Student: The target is NADH dehydrogenase from bacteria, possibly just one domain of it, and the binder is a 71-residue minibinder. Here are the two starting sequences.
Target: MMGESNEERKPKKVTLIVFSGEMDRAIAAFNIAVGAASMGMETTMFFTFWGLNILKRPNARSKASGFIRKMLSAMSPRGPHRLPLSKLNMLGIGPVMMKKLMKKHSVPGVVEMLSLARQSGVRLIACTVTMELMGISKEALIDEVDSYAGVAAYLGEATHSNVNLFV
Starting binder: DPELEADEENYRRFKAAYDKELKDAKAYLANPENQNEQFRAFLRMMVAINGMILAPLKAHIEKRRAELAAQ

Structure prediction before any mutation:
């Protein structure tokens, strides 16, 4: 029965686990997710640690303790930006230049990609464990977040994923 | 002390979430249907990382509490 009844055309499952809040990696992850969804695949993005910063509202306040903020700062990618570029961030010029180039050439930014991902049927899931660590409430995250799950619960739901990308 | 109270609340919420995650992770890893090795490795890594954060945070709070008691 199960080989593939229409199985080459049967919806396959793609999951992307997003760790980094780096702008170039975030854009790549969204492009892969939107592309997969446009091909009819069930597509889920699970955001944890610095990836949660991608889902934060522009004026969101972290409620993490000063000690935790210091630990996370020491562990996190450096930069004064919300989503720094992985290779160009050390001067602070890269993120600004990237945003200008994307606008000039009509390439969507992270905010536009979030909206496009939702329109494409991509499920956006926020990691509850790291939300509590980072002092991020559900109200601090954008409305486009579909659900909130611990890691094990998320993986239990993703058991039949055909493609797994860790960004 | 408001800063200590904020740290204690962050610890309580994070510890509660971590304890639940640890319980769920053990159940996931014990379930024979959960054999995706990439997922199993990721889950172990997440539990380890969050667990390693928990101990220094607790020690910080205990140290801060002791300092205030000495005032």
How does this design sit before any edit?

Tutor: Two binder helices lie against the target. On helix 1, Asn10 hydrogen-bonds to the backbone of target Ser65 and Glu132, Arg13 forms a salt bridge with target Glu132, Phe14 rests on target Leu133, and Glu21 hydrogen-bonds to the backbone of target Val151 and Ala152. On helix 2, Phe42 sits among target Ile17, Phe19, Val151 and Phe166, while Ile53, Pro56 and Leu57 cover a greasy patch that includes target Phe67, Ile68 and Met71. Every structure and every binding verdict here comes from computation; none has been measured at the bench.

Student: The first round pairs aspartate 7 to asparagine on helix 1 with isoleucine 53 to tyrosine on helix 2. What happens?

Tutor: Predicted affinity is essentially unchanged, so the starting design stays the best design so far. Asp7 touches target Ser65, and Asn7 hydrogen-bonds to it. Ile53 touches target Met71, Met75 and Leu133; Tyr53 keeps Leu133 but trades the methionines for Leu72. Meanwhile Asn10 loses both its backbone hydrogen bonds. Perhaps these gains and losses roughly cancel.

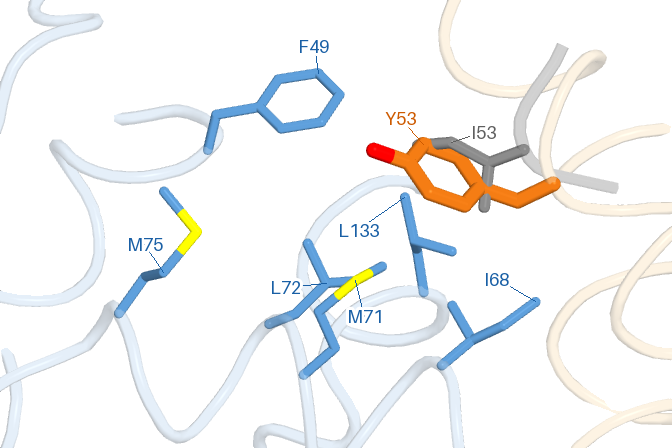
Isoleucine 53 to tyrosine, with the old side chain gray, the new one orange, and target residues including Met71, Leu72, Met75 and Leu133 blue. In every panel, a dashed line is a polar contact in that particular model; a bond that most other predictions lack is treated as absent in the text.

Student: Next, glutamate 21 to aspartate on helix 1, with histidine 60 to serine near the end of helix 2. Does the shorter acid still work?

Tutor: The pair is predicted to weaken binding greatly, and neither edit is kept. Asp21 still hydrogen-bonds to the backbone of target Val151 and Ala152, but it no longer lies against Gly150 and Val151 as Glu21 does. Ser60 still touches target Phe67, as His60 does. The Arg13 salt bridge with target Glu132 also disappears. Aspartate's shorter side chain may fill this spot less well, though the round doesn't separate the two edits.

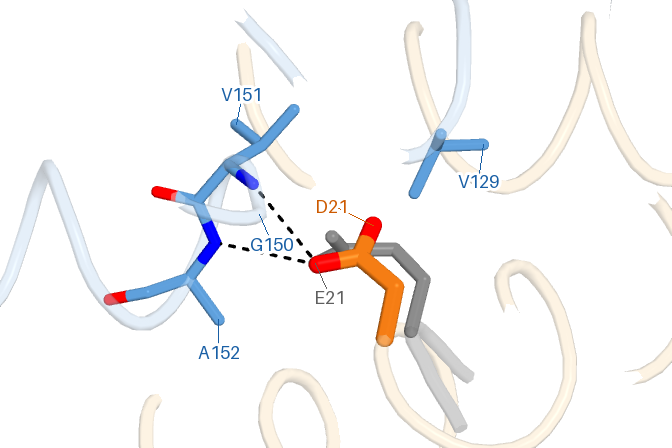
Glutamate 21 to aspartate, beside target Val129, Gly150, Val151 and Ala152.

Student: What about two arginines: alanine 25 to arginine on helix 1 and phenylalanine 39 to arginine on helix 2?

Tutor: Together they are computed to be strongly unfavorable, so both are dropped. In the best design so far, Ala25 only grazes target Ala152, while Phe39 covers target Leu155, Ala158 and Asn164. With the arginines, the model gives no placement reliable enough to read new contacts from. A likely reason is that charge is poorly suited to the mostly nonpolar surface under Phe39, but Arg25 could share the blame.

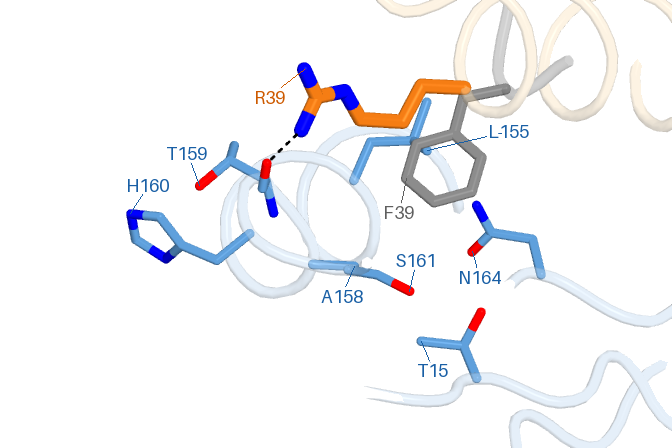
Phenylalanine 39 to arginine, near target Leu155, Ala158 and Asn164.

Student: Now arginine 13 to tryptophan on helix 1 and proline 56 to aspartate on helix 2.

Tutor: Predicted affinity is far lower, and the best design so far stands. Arg13 holds target Glu132 through a salt bridge, and Pro56 sits on target Phe67 and Met71. The edited binder has no trustworthy docked position, so its contacts can't be compared. Tryptophan can't replace arginine's positive charge, and aspartate brings a negative charge to a greasy patch; either could plausibly hurt.

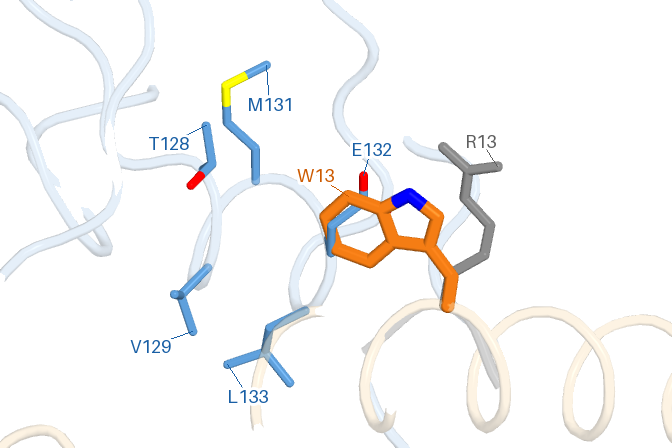
Arginine 13 to tryptophan, laid onto the earlier design's pose, with target Glu132 and its neighbors.

Student: Then two neighbors on helix 2: phenylalanine 42 to arginine and leucine 43 to phenylalanine.

Tutor: This round is predicted to weaken binding severely, and neither edit carries forward. Phe42 is surrounded by target Ile17, Phe19, Val151 and Phe166, and Leu43 touches Val151 and Ala152. Once both change, the predicted docking is too uncertain to interpret. Placing a charged arginine among those nonpolar residues is a plausible cause, but the effect of Phe43 isn't isolated.

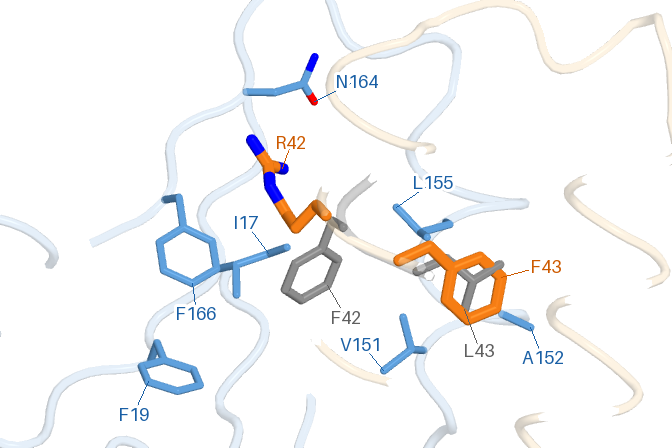
Phenylalanine 42 to arginine and leucine 43 to phenylalanine, near target Ile17, Phe19, Val151 and Phe166.

Student: Back on helix 1, asparagine 10 becomes histidine and aspartate 19 becomes glutamate. How does that fare?

Tutor: The pair is predicted to strengthen binding, so His10 and Glu19 both join the best design so far. Asn10 hydrogen-bonds to the backbone of target Ser65 and Glu132. His10 keeps those bonds, adds one to the backbone of Leu133, and also rests on Ala64 and Ile68. Residue 19 has no steady target contact before or after. The larger, still polar histidine probably helps by doing both jobs, although Glu19 isn't tested alone.

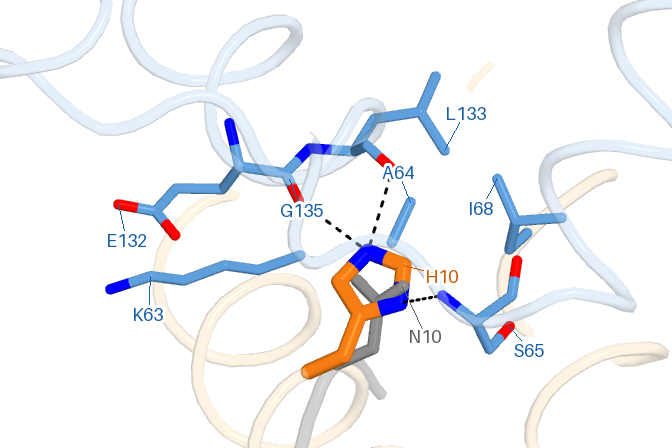
Asparagine 10 to histidine, among target Ala64, Ser65, Ile68, Glu132 and Leu133.

Student: Phenylalanine 14 to tyrosine and tyrosine 28 to asparagine come next, both on helix 1.

Tutor: Computed binding drops sharply, and both edits are left out. Tyr14 touches target Glu132 and Leu133 just as Phe14 does. Residue 28 changes more: Tyr28 lies on target Leu155 and Gly156, whereas Asn28 gives that up for a hydrogen bond to the backbone of Ala152. Losing the large aromatic ring at 28 may matter, but Tyr14 can't be cleared.

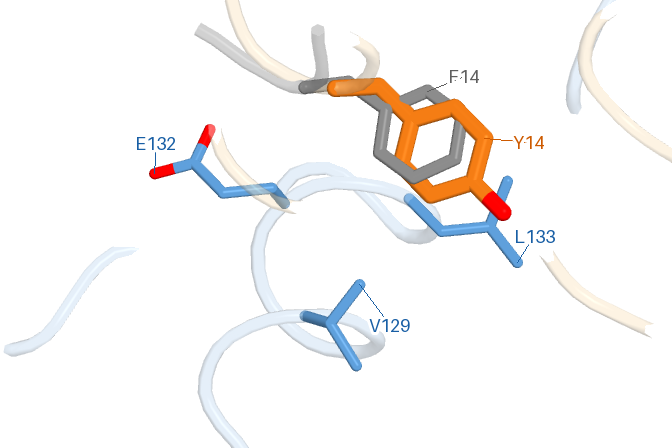
Phenylalanine 14 to tyrosine, beside target Val129, Glu132 and Leu133.

Student: Position 14 again, this time phenylalanine to tryptophan, along with aspartate 24 to lysine on the same helix.

Tutor: That combination is computed to be highly unfavorable, and the best design so far is unchanged. Phe14 covers target Glu132 and Leu133, while Asp24 just brushes Ala152. For the edited pair, the model can't place the binder with confidence. Tryptophan may simply be too big for the space Phe14 fills, but the charge reversal at 24 is an alternative explanation.

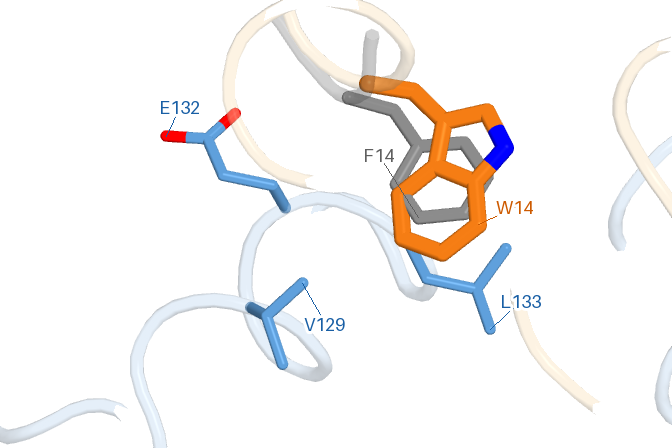
Phenylalanine 14 to tryptophan, beside target Val129, Glu132 and Leu133.

Student: The next round moves a hydroxyl group, in effect: tyrosine 28 to phenylalanine on helix 1 and phenylalanine 42 to tyrosine on helix 2.

Tutor: Predicted affinity is lower, so neither edit is adopted. Phe28 keeps Tyr28's contacts with target Leu155 and Gly156. Tyr42 keeps Phe42's contacts with Ile17, Val151 and Phe166, and even adds Leu155. The contacts therefore don't explain the loss. Tyrosine's added polarity in a greasy pocket is one possibility.

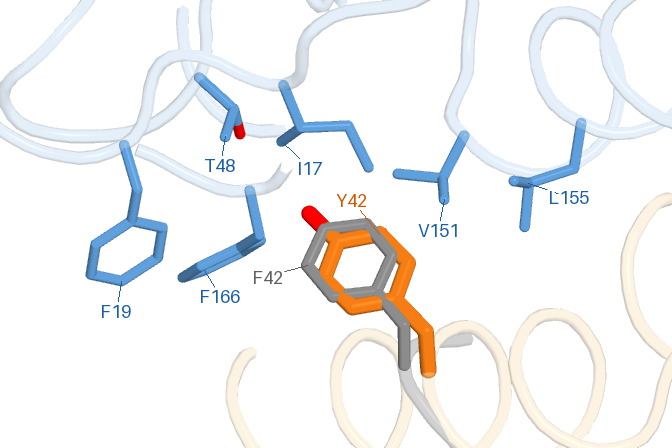
Phenylalanine 42 to tyrosine, near target Ile17, Val151, Leu155 and Phe166.

Student: Two methionines on helix 2 now: isoleucine 49 to methionine and proline 56 to methionine.

Tutor: Together they are computed to be favorable, and Met49 and Met56 enter the best design so far. Ile49 touches target Phe49; Met49 reaches Phe19 as well. Met56 holds the same two residues as Pro56, target Phe67 and Met71. Elsewhere, Asp7 gains a hydrogen bond to Ser65, and Ile53 gains contact with Phe49. Methionine's long, flexible, nonpolar side chain seems to suit this surface, though credit can't be divided between the two.

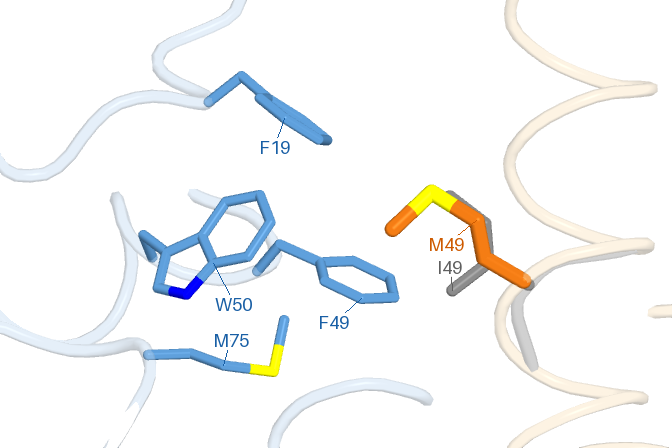
Isoleucine 49 to methionine, near target Phe19, Phe49, Trp50 and Met75.

Student: Glutamate 21 to tryptophan on helix 1, with phenylalanine 39 to histidine on helix 2?

Tutor: The pair is predicted to weaken binding by a wide margin, so Glu21 and Phe39 remain. Trp21 still covers target Val129, Gly150 and Val151, but both of Glu21's hydrogen bonds to the backbone of Val151 and Ala152 are gone. His39 keeps target Leu155 and Ala158 and hydrogen-bonds to Asn164. The missing bonds at 21 are the likelier problem, but this round alone can't prove it.

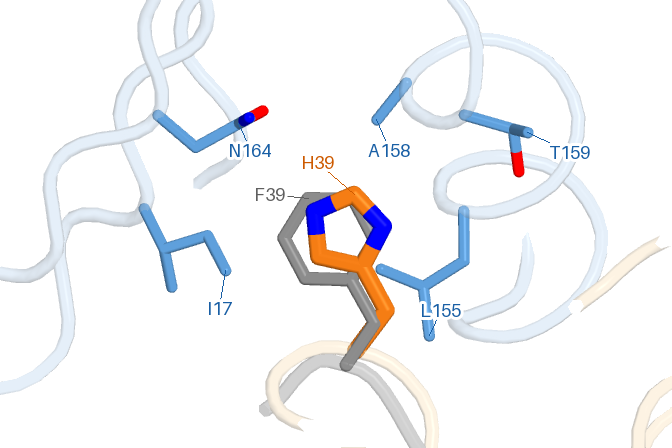
Phenylalanine 39 to histidine, near target Leu155, Ala158 and Asn164.

Student: Methionine did well a moment ago. What about phenylalanine 42 to methionine on helix 2, with aspartate 24 to tyrosine on helix 1?

Tutor: Here predicted affinity is lower, and both edits are set aside. Met42 holds target Ile17 and Phe166 but loses Phe19 and Val151, which Phe42 reaches. Tyr24 only skims Ala152, as Asp24 does. Met46 also loses Phe19, and Ile53 loses Phe49. Methionine probably fills this pocket less fully than an aromatic ring, with some doubt because of Tyr24.

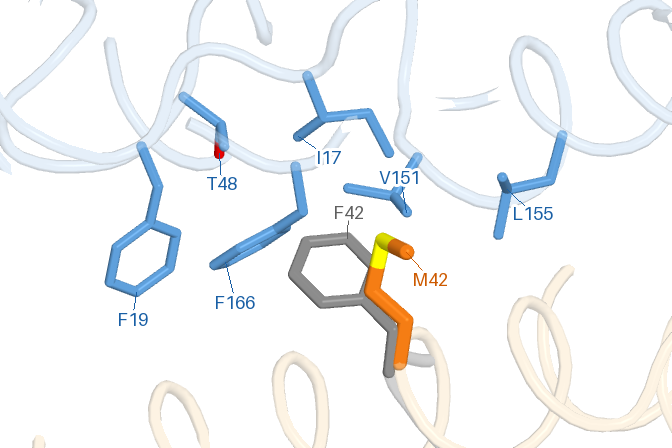
Phenylalanine 42 to methionine, near target Ile17, Phe19, Val151 and Phe166.

Student: Next, arginine 13 to glutamate on helix 1 and glutamate 33 to aspartate in the loop between the helices.

Tutor: This round is computed to be unfavorable, so Arg13 and Glu33 stay. Arg13's salt bridge with target Glu132 is replaced by two negative charges close together. Asp33 has the same marginal contact with target Thr159 as Glu33. Repulsion at 13 is the plainest explanation, though the loop edit comes along with it.

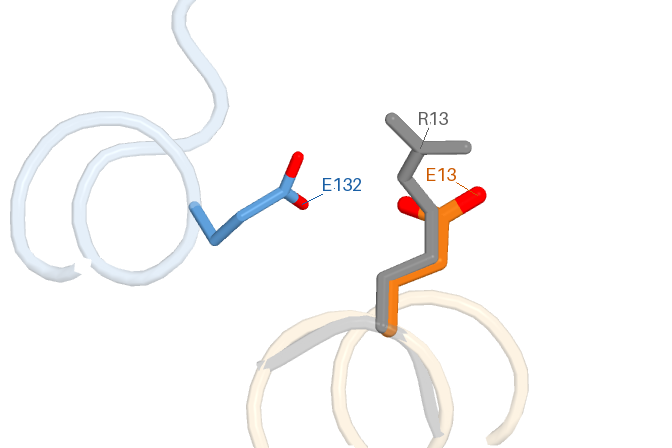
Arginine 13 to glutamate, facing target Glu132.

Student: Phenylalanine 39 to histidine returns, now with alanine 27 to glutamate on helix 1.

Tutor: Predicted binding barely moves, and the best design so far is kept. His39 holds target Leu155 and Ala158 but loses Phe39's contact with Asn164. Residue 27 has no steady target contact either way. Since His39 is tolerated here, the big loss in its earlier round more likely comes from Trp21.

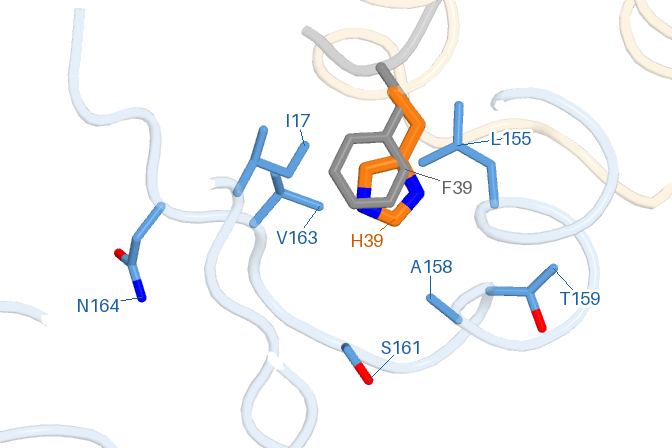
Phenylalanine 39 to histidine, this time paired with alanine 27 to glutamate, near target Leu155, Ala158 and Asn164.

Student: And a smaller side chain at 14: phenylalanine to valine, with asparagine 34 to tyrosine in the loop?

Tutor: The pair is predicted to weaken binding, and neither edit goes forward. Val14 keeps target Leu133 but loses Glu132. Tyr34 gains ground, touching Gly156 and Thr159 where Asn34 only brushes Thr159. Phe42 and Met46 both lose Phe19. Valine is probably too small to cover what Phe14 covers, and Tyr34's extra contacts don't make up for it.

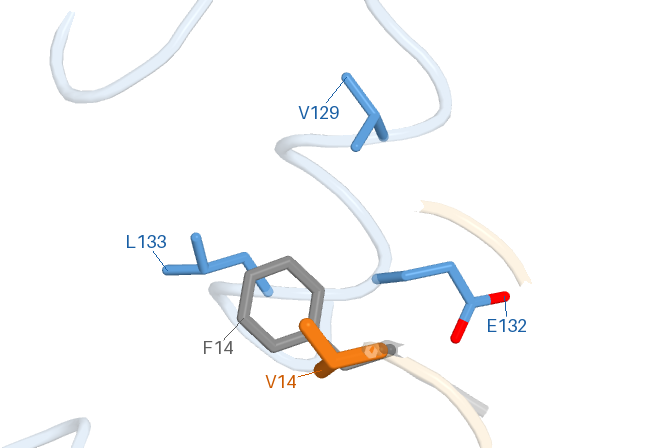
Phenylalanine 14 to valine, beside target Val129, Glu132 and Leu133.

Student: On helix 2, alanine 41 to glutamate and isoleucine 53 to leucine.

Tutor: Predicted affinity is higher, so Glu41 and Leu53 are carried forward. Residue 41 has no steady target contact before or after. Ile53 touches target Phe49, Met71 and Leu133; Leu53 keeps Phe49 and Leu133 and swaps Met71 for Ile68. Met52 gains Met75, while Phe42 loses Phe19. Leucine clearly remains compatible with the greasy patch, but such a modest reshuffle doesn't fully explain the gain.

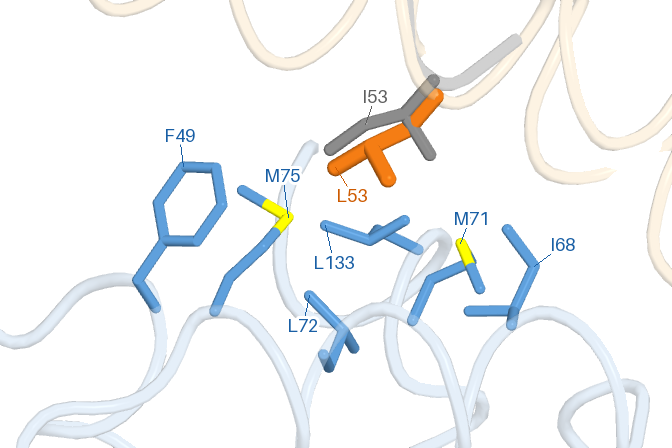
Isoleucine 53 to leucine, among target Phe49, Ile68, Met71 and Leu133.

Student: Then phenylalanine 39 to threonine and leucine 57 to tryptophan, both on helix 2.

Tutor: These edits are predicted to weaken binding drastically, and both are rejected. Thr39 keeps target Leu155 but loses Ala158. Trp57 gains Ser65 and Phe67 alongside Ile68, yet Asp7 loses its contact with Ser65 and His10 loses Ile68. Threonine's small size and tryptophan's bulk are both plausible causes, and the round can't tell them apart.

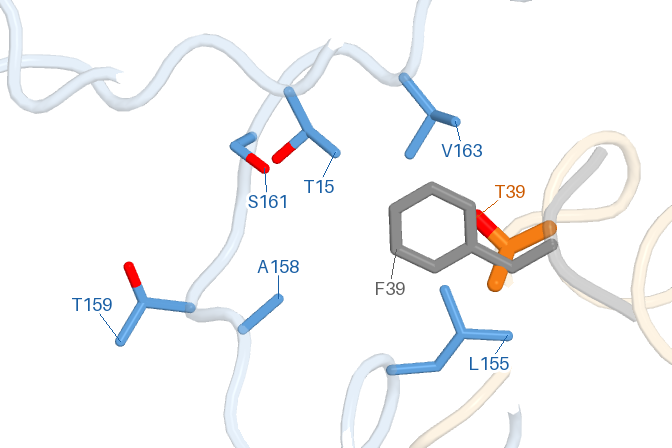
Phenylalanine 39 to threonine, near target Leu155, Ala158 and Thr159.

Student: So which design comes out on top overall?

Tutor: It's the one carrying His10, Glu19, Glu41, Met49, Leu53 and Met56, and its predicted affinity is far higher than the starting design's.
Final binder: DPELEADEEHYRRFKAAYEKELKDAKAYLANPENQNEQFREFLRMMVAMNGMLLAMLKAHIEKRRAELAAQ

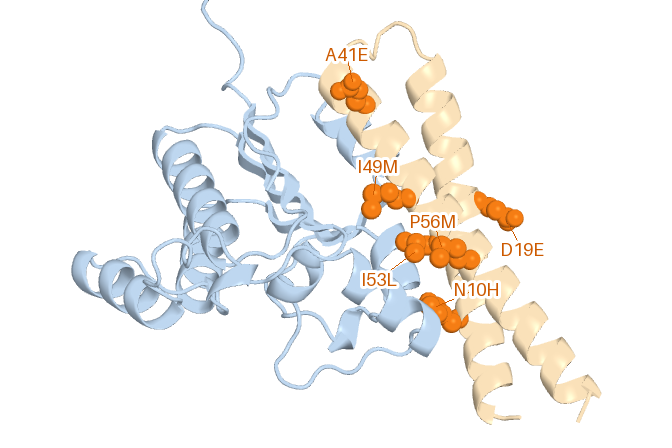
The whole final complex, with the target pale blue, the binder pale orange, and the side chains that differ from the start as orange spheres.

Student: What, then, does this target want from a binder?

Tutor: On helix 1, the predictions favor a polar side chain at 10 that can hydrogen-bond to the target's backbone near Ser65 and Glu132, with histidine ahead of asparagine. They favor positive Arg13 opposite target Glu132, and Glu21, which combines reach with backbone hydrogen bonds; neither aspartate nor tryptophan does well there. Phe14 outdoes tyrosine, tryptophan and valine, though each was tested with a partner edit.

On helix 2, Phe42 looks best as phenylalanine: arginine, tyrosine and methionine all come with losses. Position 39 accepts phenylalanine or histidine, while arginine and threonine appear in poor rounds. Positions 49, 53 and 56 favor flexible nonpolar side chains, here methionine, leucine and methionine, over the greasy patch.

What to avoid is charge in the greasy areas, a negative charge facing target Glu132, and swaps that give up Glu21's hydrogen bonds. Because every round changes two residues, these are leanings in the predictions, not isolated effects.